# Editing a minibinder against a DUF3768 domain-containing protein

The target is a DUF3768 domain-containing protein from Alphaproteobacteria.

Target sequence: MNEQFQKLKTRDLNDRLRTSFEGGRVLFTQGIKAKGPDFLQAVVSAVQAFDVFNKDNDPHEEHDWGTFTLDGEVVNWKIDYYAVDLLHGSEASWDEAVTCRVLTIMLMDEA

Starting binder: GKSLSYEEVEKYNFSSSVRKTVEEVKKEYPNVSINVDVEEDFAFVFAKLEDGKVLHYTFFKHNGEYHLISVWDFPYRRLRR

In silico complex, binder last:
Amino acid sequence: MNEQFQKLKTRDLNDRLRTSFEGGRVLFTQGIKAKGPDFLQAVVSAVQAFDVFNKDNDPHEEHDWGTFTLDGEVVNWKIDYYAVDLLHGSEASWDEAVTCRVLTIMLMDEA
Amino acid sequence: GKSLSYEEVEKYNFSSSVRKTVEEVKKEYPNVSINVDVEEDFAFVFAKLEDGKVLHYTFFKHNGEYHLISVWDFPYRRLRR
Repeated sequence: MNEQFQKLKTRDLNDRLRTSFEGGRVLFTQGIKAKGPDFLQAVVSAVQAFDVFNKDNDPHEEHDWGTFTLDGEVVNWKIDYYAVDLLHGSEASWDEAVTCRVLTIMLMDEA
Repeated sequence: GKSLSYEEVEKYNFSSSVRKTVEEVKKEYPNVSINVDVEEDFAFVFAKLEDGKVLHYTFFKHNGEYHLISVWDFPYRRLRR
């Protein structure tokens, strides 16, 4: 049981999903989509290029969420780890065989 | 304590779980602002509290019914697994 390898694997899987939209589900909220197709394309590019991780916003080095401003809008993205039945959280975020990863891209002010 | 308005009952008629969550959140935070967003087989409840904190409830549709599967105190952490 090597916690460092598990952490690095989790981070690698999260980075793969964020940068390539592969290895999981990708969802955009209606708030994002309502801004129009040019904004949506710019958000996709910014999420995939996101690299601002530090001890303040990513203290566990998991690369599982981020926030940025684009055209005056504050955008949030996050990755959740679910069991493959999608009824529970995953027991092992580093293990693709038992985890369904979901990247959700949304506005900070959705309510 | 407030329950849902007639408009909200109709708006959230697609899921008793989502309705119940919205009712519970409104009881605890009477001045909360709520937005519900359905994407594919997921549903999200975004709850903006008076202090600006946003709670994110995620539901997944399984066998025709939505089930609460995560809660975030965004942007910081999951509150429920």

Every structure and outcome here comes from a model's predictions, not from a measurement.

## 1. Positions 44 and 70

The binder's Phe44 rests on target Leu27 and Thr104, and its Ser70 hydrogen-bonds to target Tyr82. What happens on changing phenylalanine 44 to methionine and serine 70 to alanine?

By the model, this variant is much less likely to bind, so the starting design remains the template, the best so far and the base for further edits. No reliable pose emerges, leaving no contacts to explain the loss.

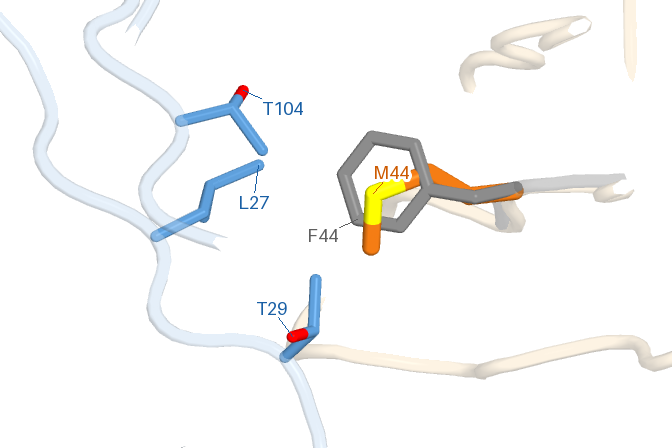
Phenylalanine 44 to methionine near target Leu27, Thr29 and Thr104, with the old side chain gray, the new orange and target residues blue. Only one of the repeated predictions is pictured each time, with dashes for its possible hydrogen bonds; the description keeps to bonds found in a majority of the models.

## 2. Positions 40, 46 and 78

Binder Glu40 pairs with target Arg25, Phe46 covers target Thr29, Met106 and Glu110, and Arg78 engages target Ile79, Asp80 and Tyr81. What follows from glutamate 40 to glutamine, phenylalanine 46 to valine and arginine 78 to alanine?

Predicted binding becomes less likely, and the template stays. Gln40 still touches target Leu27, Val46 only grazes target Ala111, and Ala78 has no stable partner. Lost salt bridges and reduced packing may both contribute.

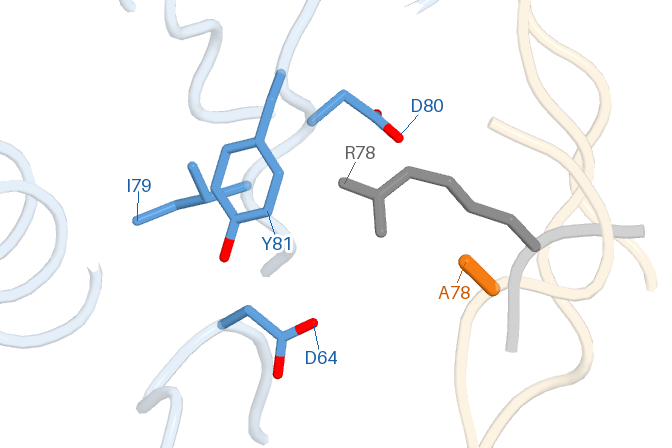
Arginine 78 to alanine beside target Ile79, Asp80 and Tyr81.

## 3. Positions 67 and 74

On one binder strand, His67 touches target Leu87 and Phe74 meets target Asn76 and Met108. How do histidine 67 to valine and phenylalanine 74 to tryptophan fare?

The model finds binding about as likely as before, and neither edit is kept. Both new side chains retain the old partners, which may explain the tolerance.

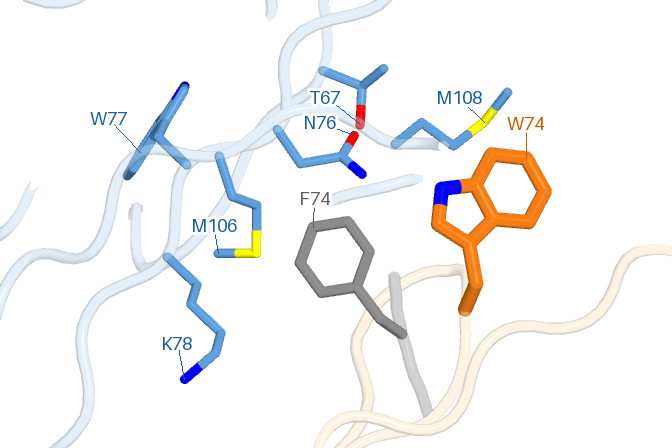
Phenylalanine 74 to tryptophan near target Asn76 and Met108.

## 4. Positions 10 and 46

Glu10, in the binder's helix, has no lasting target contact, while Phe46 lies against target Thr29, Met106 and Glu110. What about glutamate 10 to methionine with phenylalanine 46 to methionine?

This variant is more likely to bind, by the model, and becomes the template. Met10 also lacks a steady partner, while Met46 keeps target Met106 and Glu110. Binder Ser33 gains a hydrogen bond to the target backbone as binder Asn35 loses one. Flexible methionine may fit the target's chain end better, though neither edit is tested alone.

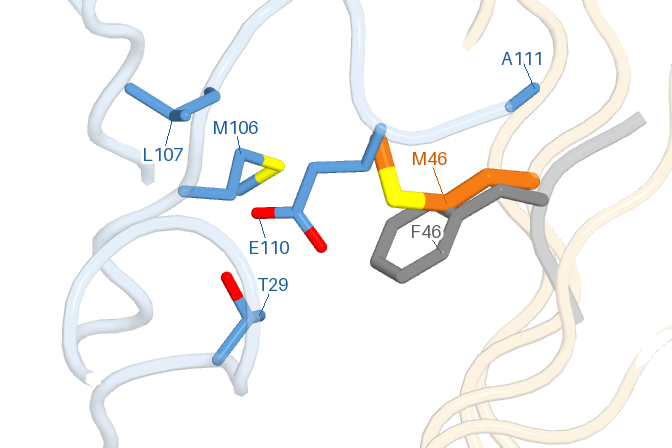
Phenylalanine 46 to methionine among target Thr29, Met106 and Glu110.

## 5. Positions 37 and 44

Binder Asp37 hydrogen-bonds to the backbone of target Gln30 but sits near the similarly charged target Glu110; Phe44 contacts target Leu27 and Thr104. Where do aspartate 37 to glutamine and phenylalanine 44 to serine lead?

The model rates binding far less likely, so both are dropped. Gln37 preserves the backbone bond, but Ser44 makes no steady contact. Any relief from charge repulsion seems outweighed, perhaps by lost packing or a poorer fit for glutamine.

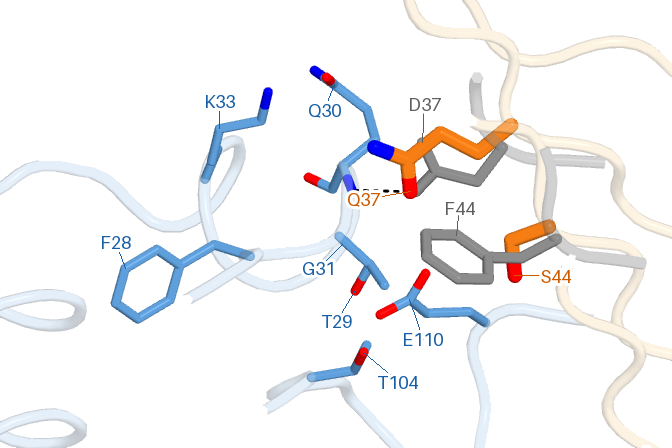
Aspartate 37 to glutamine and phenylalanine 44 to serine near target Gln30, Thr104 and Glu110.

## 6. Positions 2, 33 and 69

Binder Lys2 brushes target Gln30, Ser33 bonds to target Ala111, and Ile69 leans on target Tyr82 and Leu87. What comes of lysine 2 to glutamate, serine 33 to arginine and isoleucine 69 to arginine?

The predicted chance of binding is essentially unchanged, and the template stands. Arg33 forms a salt bridge with target Asp109, and Arg69 adds bonds to the backbone of target Leu86 and Leu87. The contacts do not explain why these additions bring no gain.

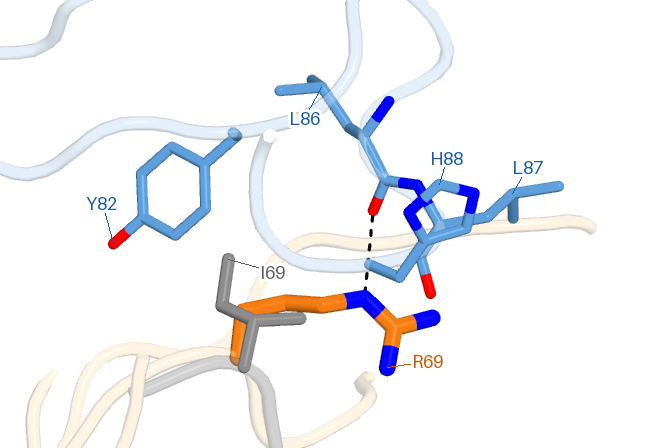
Isoleucine 69 to arginine beside target Tyr82, Leu86 and Leu87.

## 7. Positions 39, 42 and 62

Binder Glu39 engages target Lys33 and the Gln30 backbone, Phe42 covers target Arg25, Leu27 and Val102, and His62 touches target Leu87. How does the design respond to glutamate 39 to tyrosine, phenylalanine 42 to glutamine and histidine 62 to tyrosine?

It is much less likely to bind, by the model, and is set aside without a dependable pose. Removing a charge pair and a hydrophobic cover together is a plausible cause.

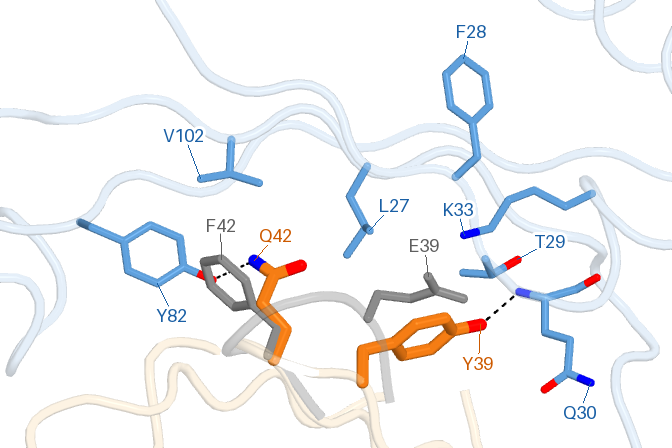
Glutamate 39 to tyrosine and phenylalanine 42 to glutamine near target Leu27, Lys33 and Val102.

## 8. Positions 1 and 72

Binder Gly1 skims target Gln30 and Lys33, while Trp72 lies against target Trp65 and Lys78 and hydrogen-bonds to target Asp80. What do glycine 1 to serine and tryptophan 72 to arginine do?

They make predicted binding far less likely and are discarded. Ser1 bonds to target Gln30, and Arg72 forms salt bridges with target Asp64 and Asp80. Those charge pairs probably cannot replace the packing of a broad aromatic ring.

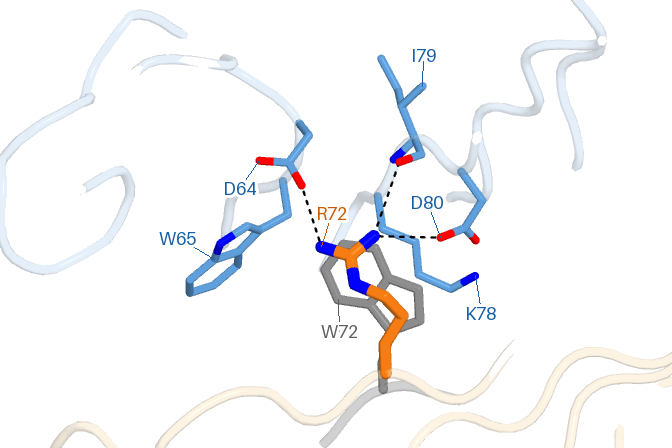
Tryptophan 72 to arginine among target Asp64, Trp65, Lys78 and Asp80.

## 9. Positions 2, 41 and 74

Binder Lys2 grazes target Gln30, Asp41 pairs with target Arg25 from a loop, and Phe74 touches target Met108. What if we change lysine 2 to glutamine, aspartate 41 to tyrosine and phenylalanine 74 to isoleucine?

Binding is much less likely in the model, and the template holds. The variant cannot be placed with confidence, so blaming the missing acid or the missing phenylalanine is conjecture.

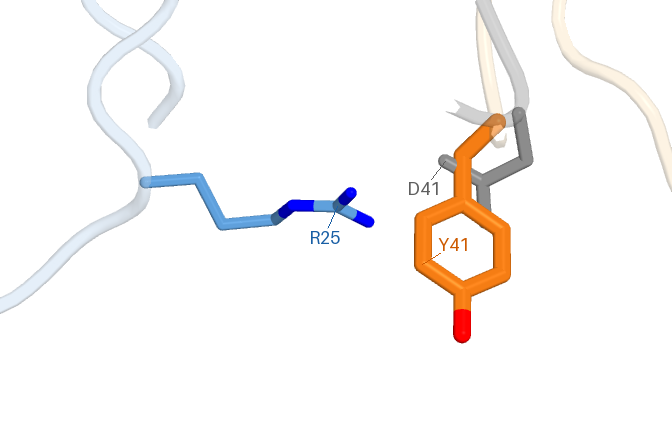
Aspartate 41 to tyrosine near target Arg25, with the variant laid onto the earlier design's pose.

## 10. Positions 37 and 78

Binder Asp37 bonds to the backbone of target Gln30. Binder Arg78 reaches target Glu62, Asp64, Asp80, Tyr81 and the Ile79 backbone. What is the effect of aspartate 37 to leucine with arginine 78 to lysine?

The model judges this variant far less likely to bind, and it is dropped. Leu37 touches target Glu110 without the old hydrogen bond, and Lys78 keeps only target Asp64. Lysine preserves the charge but probably cannot serve several partners as arginine's forked tip does; leucine may share the blame.

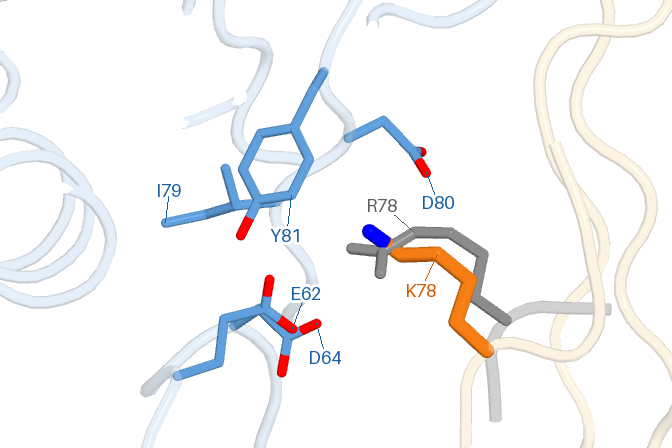
Arginine 78 to lysine near target Glu62, Asp64 and Asp80.

## 11. Positions 33, 60 and 61

Binder Ser33 bonds to target Ala111, Phe60 rests on target Leu86, and Lys61 has no regular partner. How do serine 33 to arginine, phenylalanine 60 to isoleucine and lysine 61 to glutamate turn out?

By the model, binding is more likely, and all three enter the template. Arg33 keeps the backbone bond and adds a salt bridge with target Asp109, Ile60 reaches target Tyr82 as well as Leu86, and Glu61 stays unengaged. Either new contact might help, but Arg33 also appeared in variant 6 without a gain, so it cannot take sole credit.

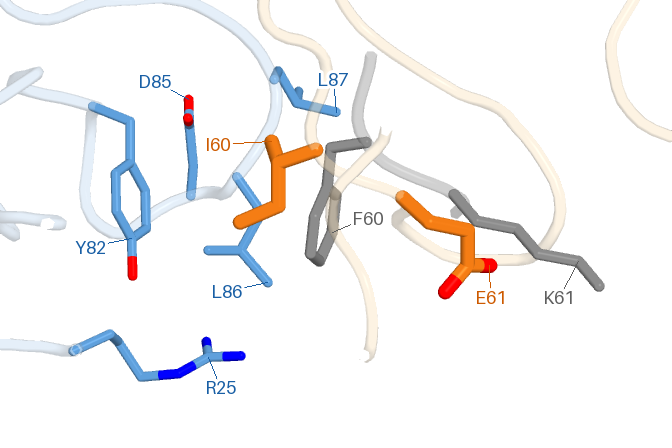
Phenylalanine 60 to isoleucine and lysine 61 to glutamate near target Tyr82 and Leu86.

## 12. Positions 33 and 81

Binder Arg33 holds target Asp109 and Ala111, while the terminal Arg81 pairs with target Glu62 and touches target Glu91. What results from arginine 33 to glutamine and arginine 81 to glutamate?

The variant is predicted to be much less likely to bind, so both arginines stay. Neither replacement finds a lasting contact, suggesting that these acidic target loops prefer positive partners.

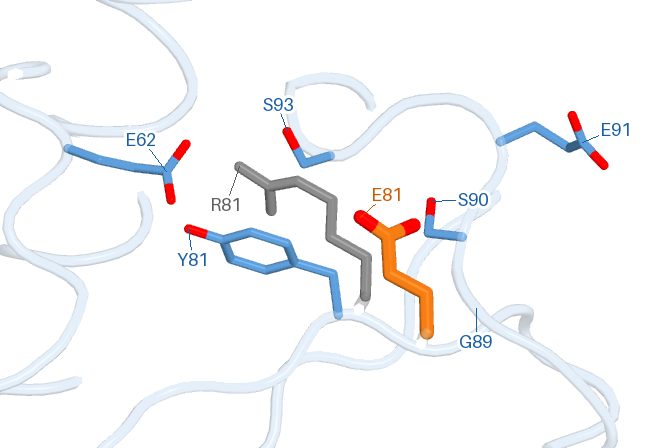
Arginine 81 to glutamate near target Glu62 and Glu91.

## 13. Positions 44 and 56

On neighboring binder strands, Phe44 meets target Leu27 and Thr104, and His56 meets target Lys78 and Met106. What should we expect from phenylalanine 44 to tyrosine and histidine 56 to glutamine?

Modelled binding is far less likely, and the edits are left behind. There is no trustworthy pose to show whether the added hydroxyl, the lost histidine ring or both are responsible.

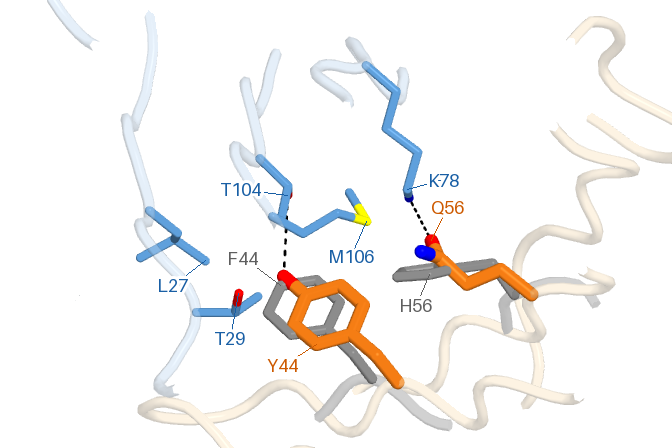
Phenylalanine 44 to tyrosine and histidine 56 to glutamine near target Leu27, Lys78, Thr104 and Met106.

## 14. Positions 1 and 67

Binder Gly1 lightly touches target Gln30 and Lys33, and His67 sits against target Leu87. Which way do glycine 1 to serine and histidine 67 to arginine move the design?

It becomes less likely to bind, by the model, and the template is retained. Ser1 hydrogen-bonds to both its target neighbors, but Arg67 hardly reaches Leu87. Since valine kept that contact and was tolerated, the target leucine may prefer a compact, uncharged partner.

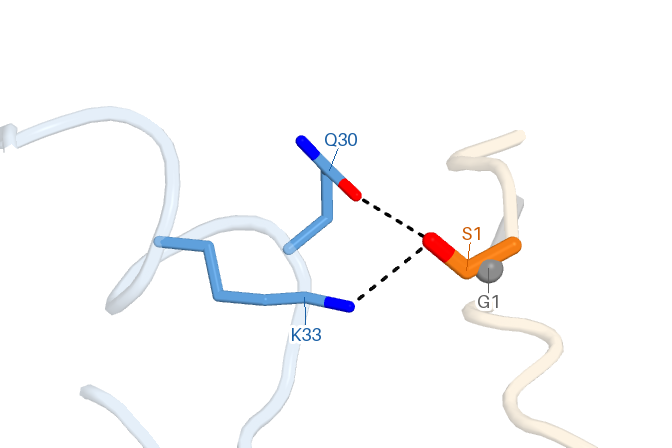
Glycine 1 to serine beside target Gln30 and Lys33.

## 15. Positions 2 and 44

Binder Lys2 just reaches target Gln30, and Phe44 lies on target Leu27 and Thr104. What happens with lysine 2 to asparagine and phenylalanine 44 to threonine?

The model sees binding as about equally likely, and the template is unchanged. Asn2 remains peripheral, and Thr44 has no steady contact. The ring therefore seems dispensable: the earlier losses involving this position may reflect the accompanying edits or the particular replacements. Threonine's preference for strands could help here.

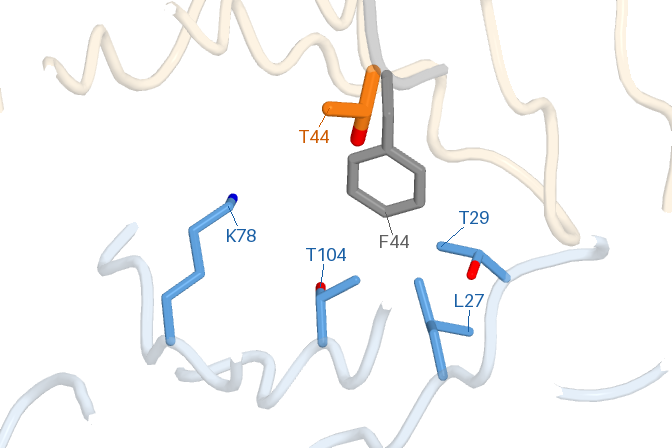
Phenylalanine 44 to threonine near target Leu27 and Thr104.

## 16. Positions 33 and 69

Binder Arg33 engages target Asp109 and Ala111, and Ile69 contacts target Tyr82, His88 and Gly89. What about arginine 33 to serine with isoleucine 69 to valine?

This variant is less likely to bind in the prediction and is not kept. Ser33 merely touches target Ala111, while Val69 settles on target Tyr82 and Leu87. The lost salt bridge, the shorter side chain at 69 or both could account for it.

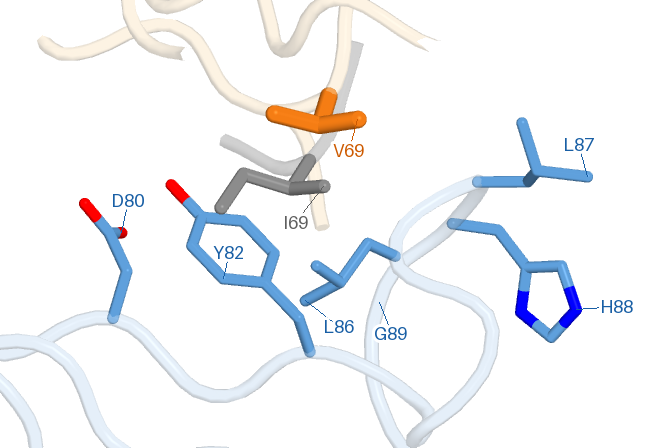
Isoleucine 69 to valine among target Tyr82, Leu87, His88 and Gly89.

## 17. Positions 33, 34 and 39

Along one binder strand, Arg33 pairs with target Asp109, Ile34 brushes target Ala111, and Glu39 contacts target Leu27 through Gln30 and Lys33. What follows from arginine 33 to glutamate, isoleucine 34 to leucine and glutamate 39 to valine?

Binding becomes much less likely, by the model, and none is adopted. Glu33 and Leu34 lack stable contacts, and Val39 keeps only target Leu27. The strand probably suffers from losing polar anchors at both ends.

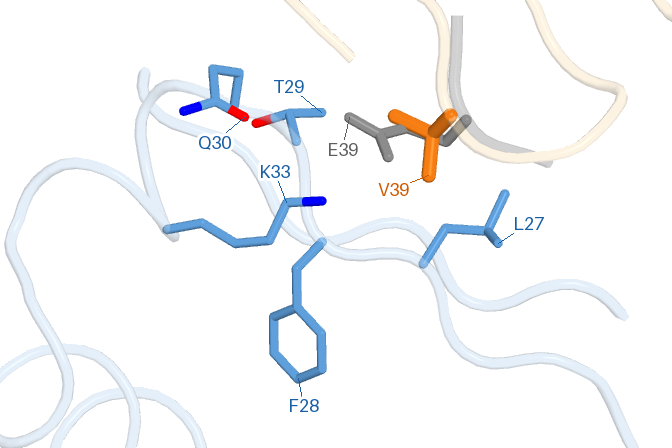
Glutamate 39 to valine near target Leu27, Gln30 and Lys33.

## What the predictions favor

The best design is variant 11, far more likely to bind than the start, by the model. It carries glutamate 10 to methionine, serine 33 to arginine, phenylalanine 46 to methionine, phenylalanine 60 to isoleucine and lysine 61 to glutamate.

Final binder: GKSLSYEEVMKYNFSSSVRKTVEEVKKEYPNVRINVDVEEDFAFVMAKLEDGKVLHYTFIEHNGEYHLISVWDFPYRRLRR

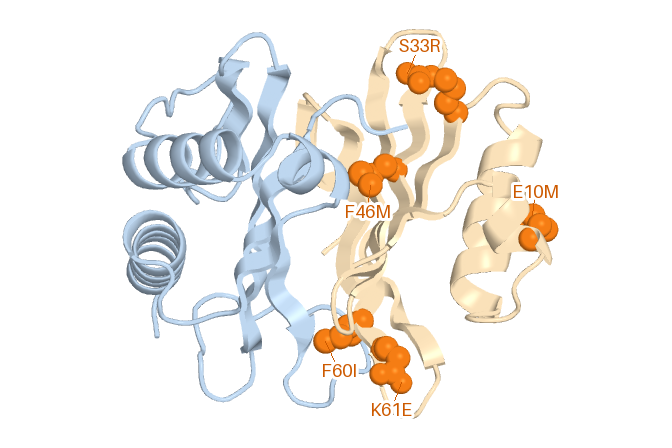
The final complex, with the target pale blue, the binder pale orange and side chains that differ from the start as orange spheres.

Because edits always came in groups, preferences at single positions are inferences. The predictions favor matched charges: acids at binder positions 39 to 41 facing target Lys33 and Arg25, arginines at 78 and 81 facing the target's Glu62, Asp64 and Asp80 patch, and arginine at 33 facing target Asp109.

For packing, they favor binder Phe42 over target Leu27 and Val102, Trp72 against target Trp65 and Lys78, methionine at 46, and isoleucines at 60 and 69 around target Tyr82. Binder position 44 tolerates threonine, 67 valine and 74 tryptophan.

They disfavor removing or reversing the paired charges and giving up packing for new polar contacts. Extra hydrogen bonds and salt bridges do not by themselves make a design more likely to bind in the model.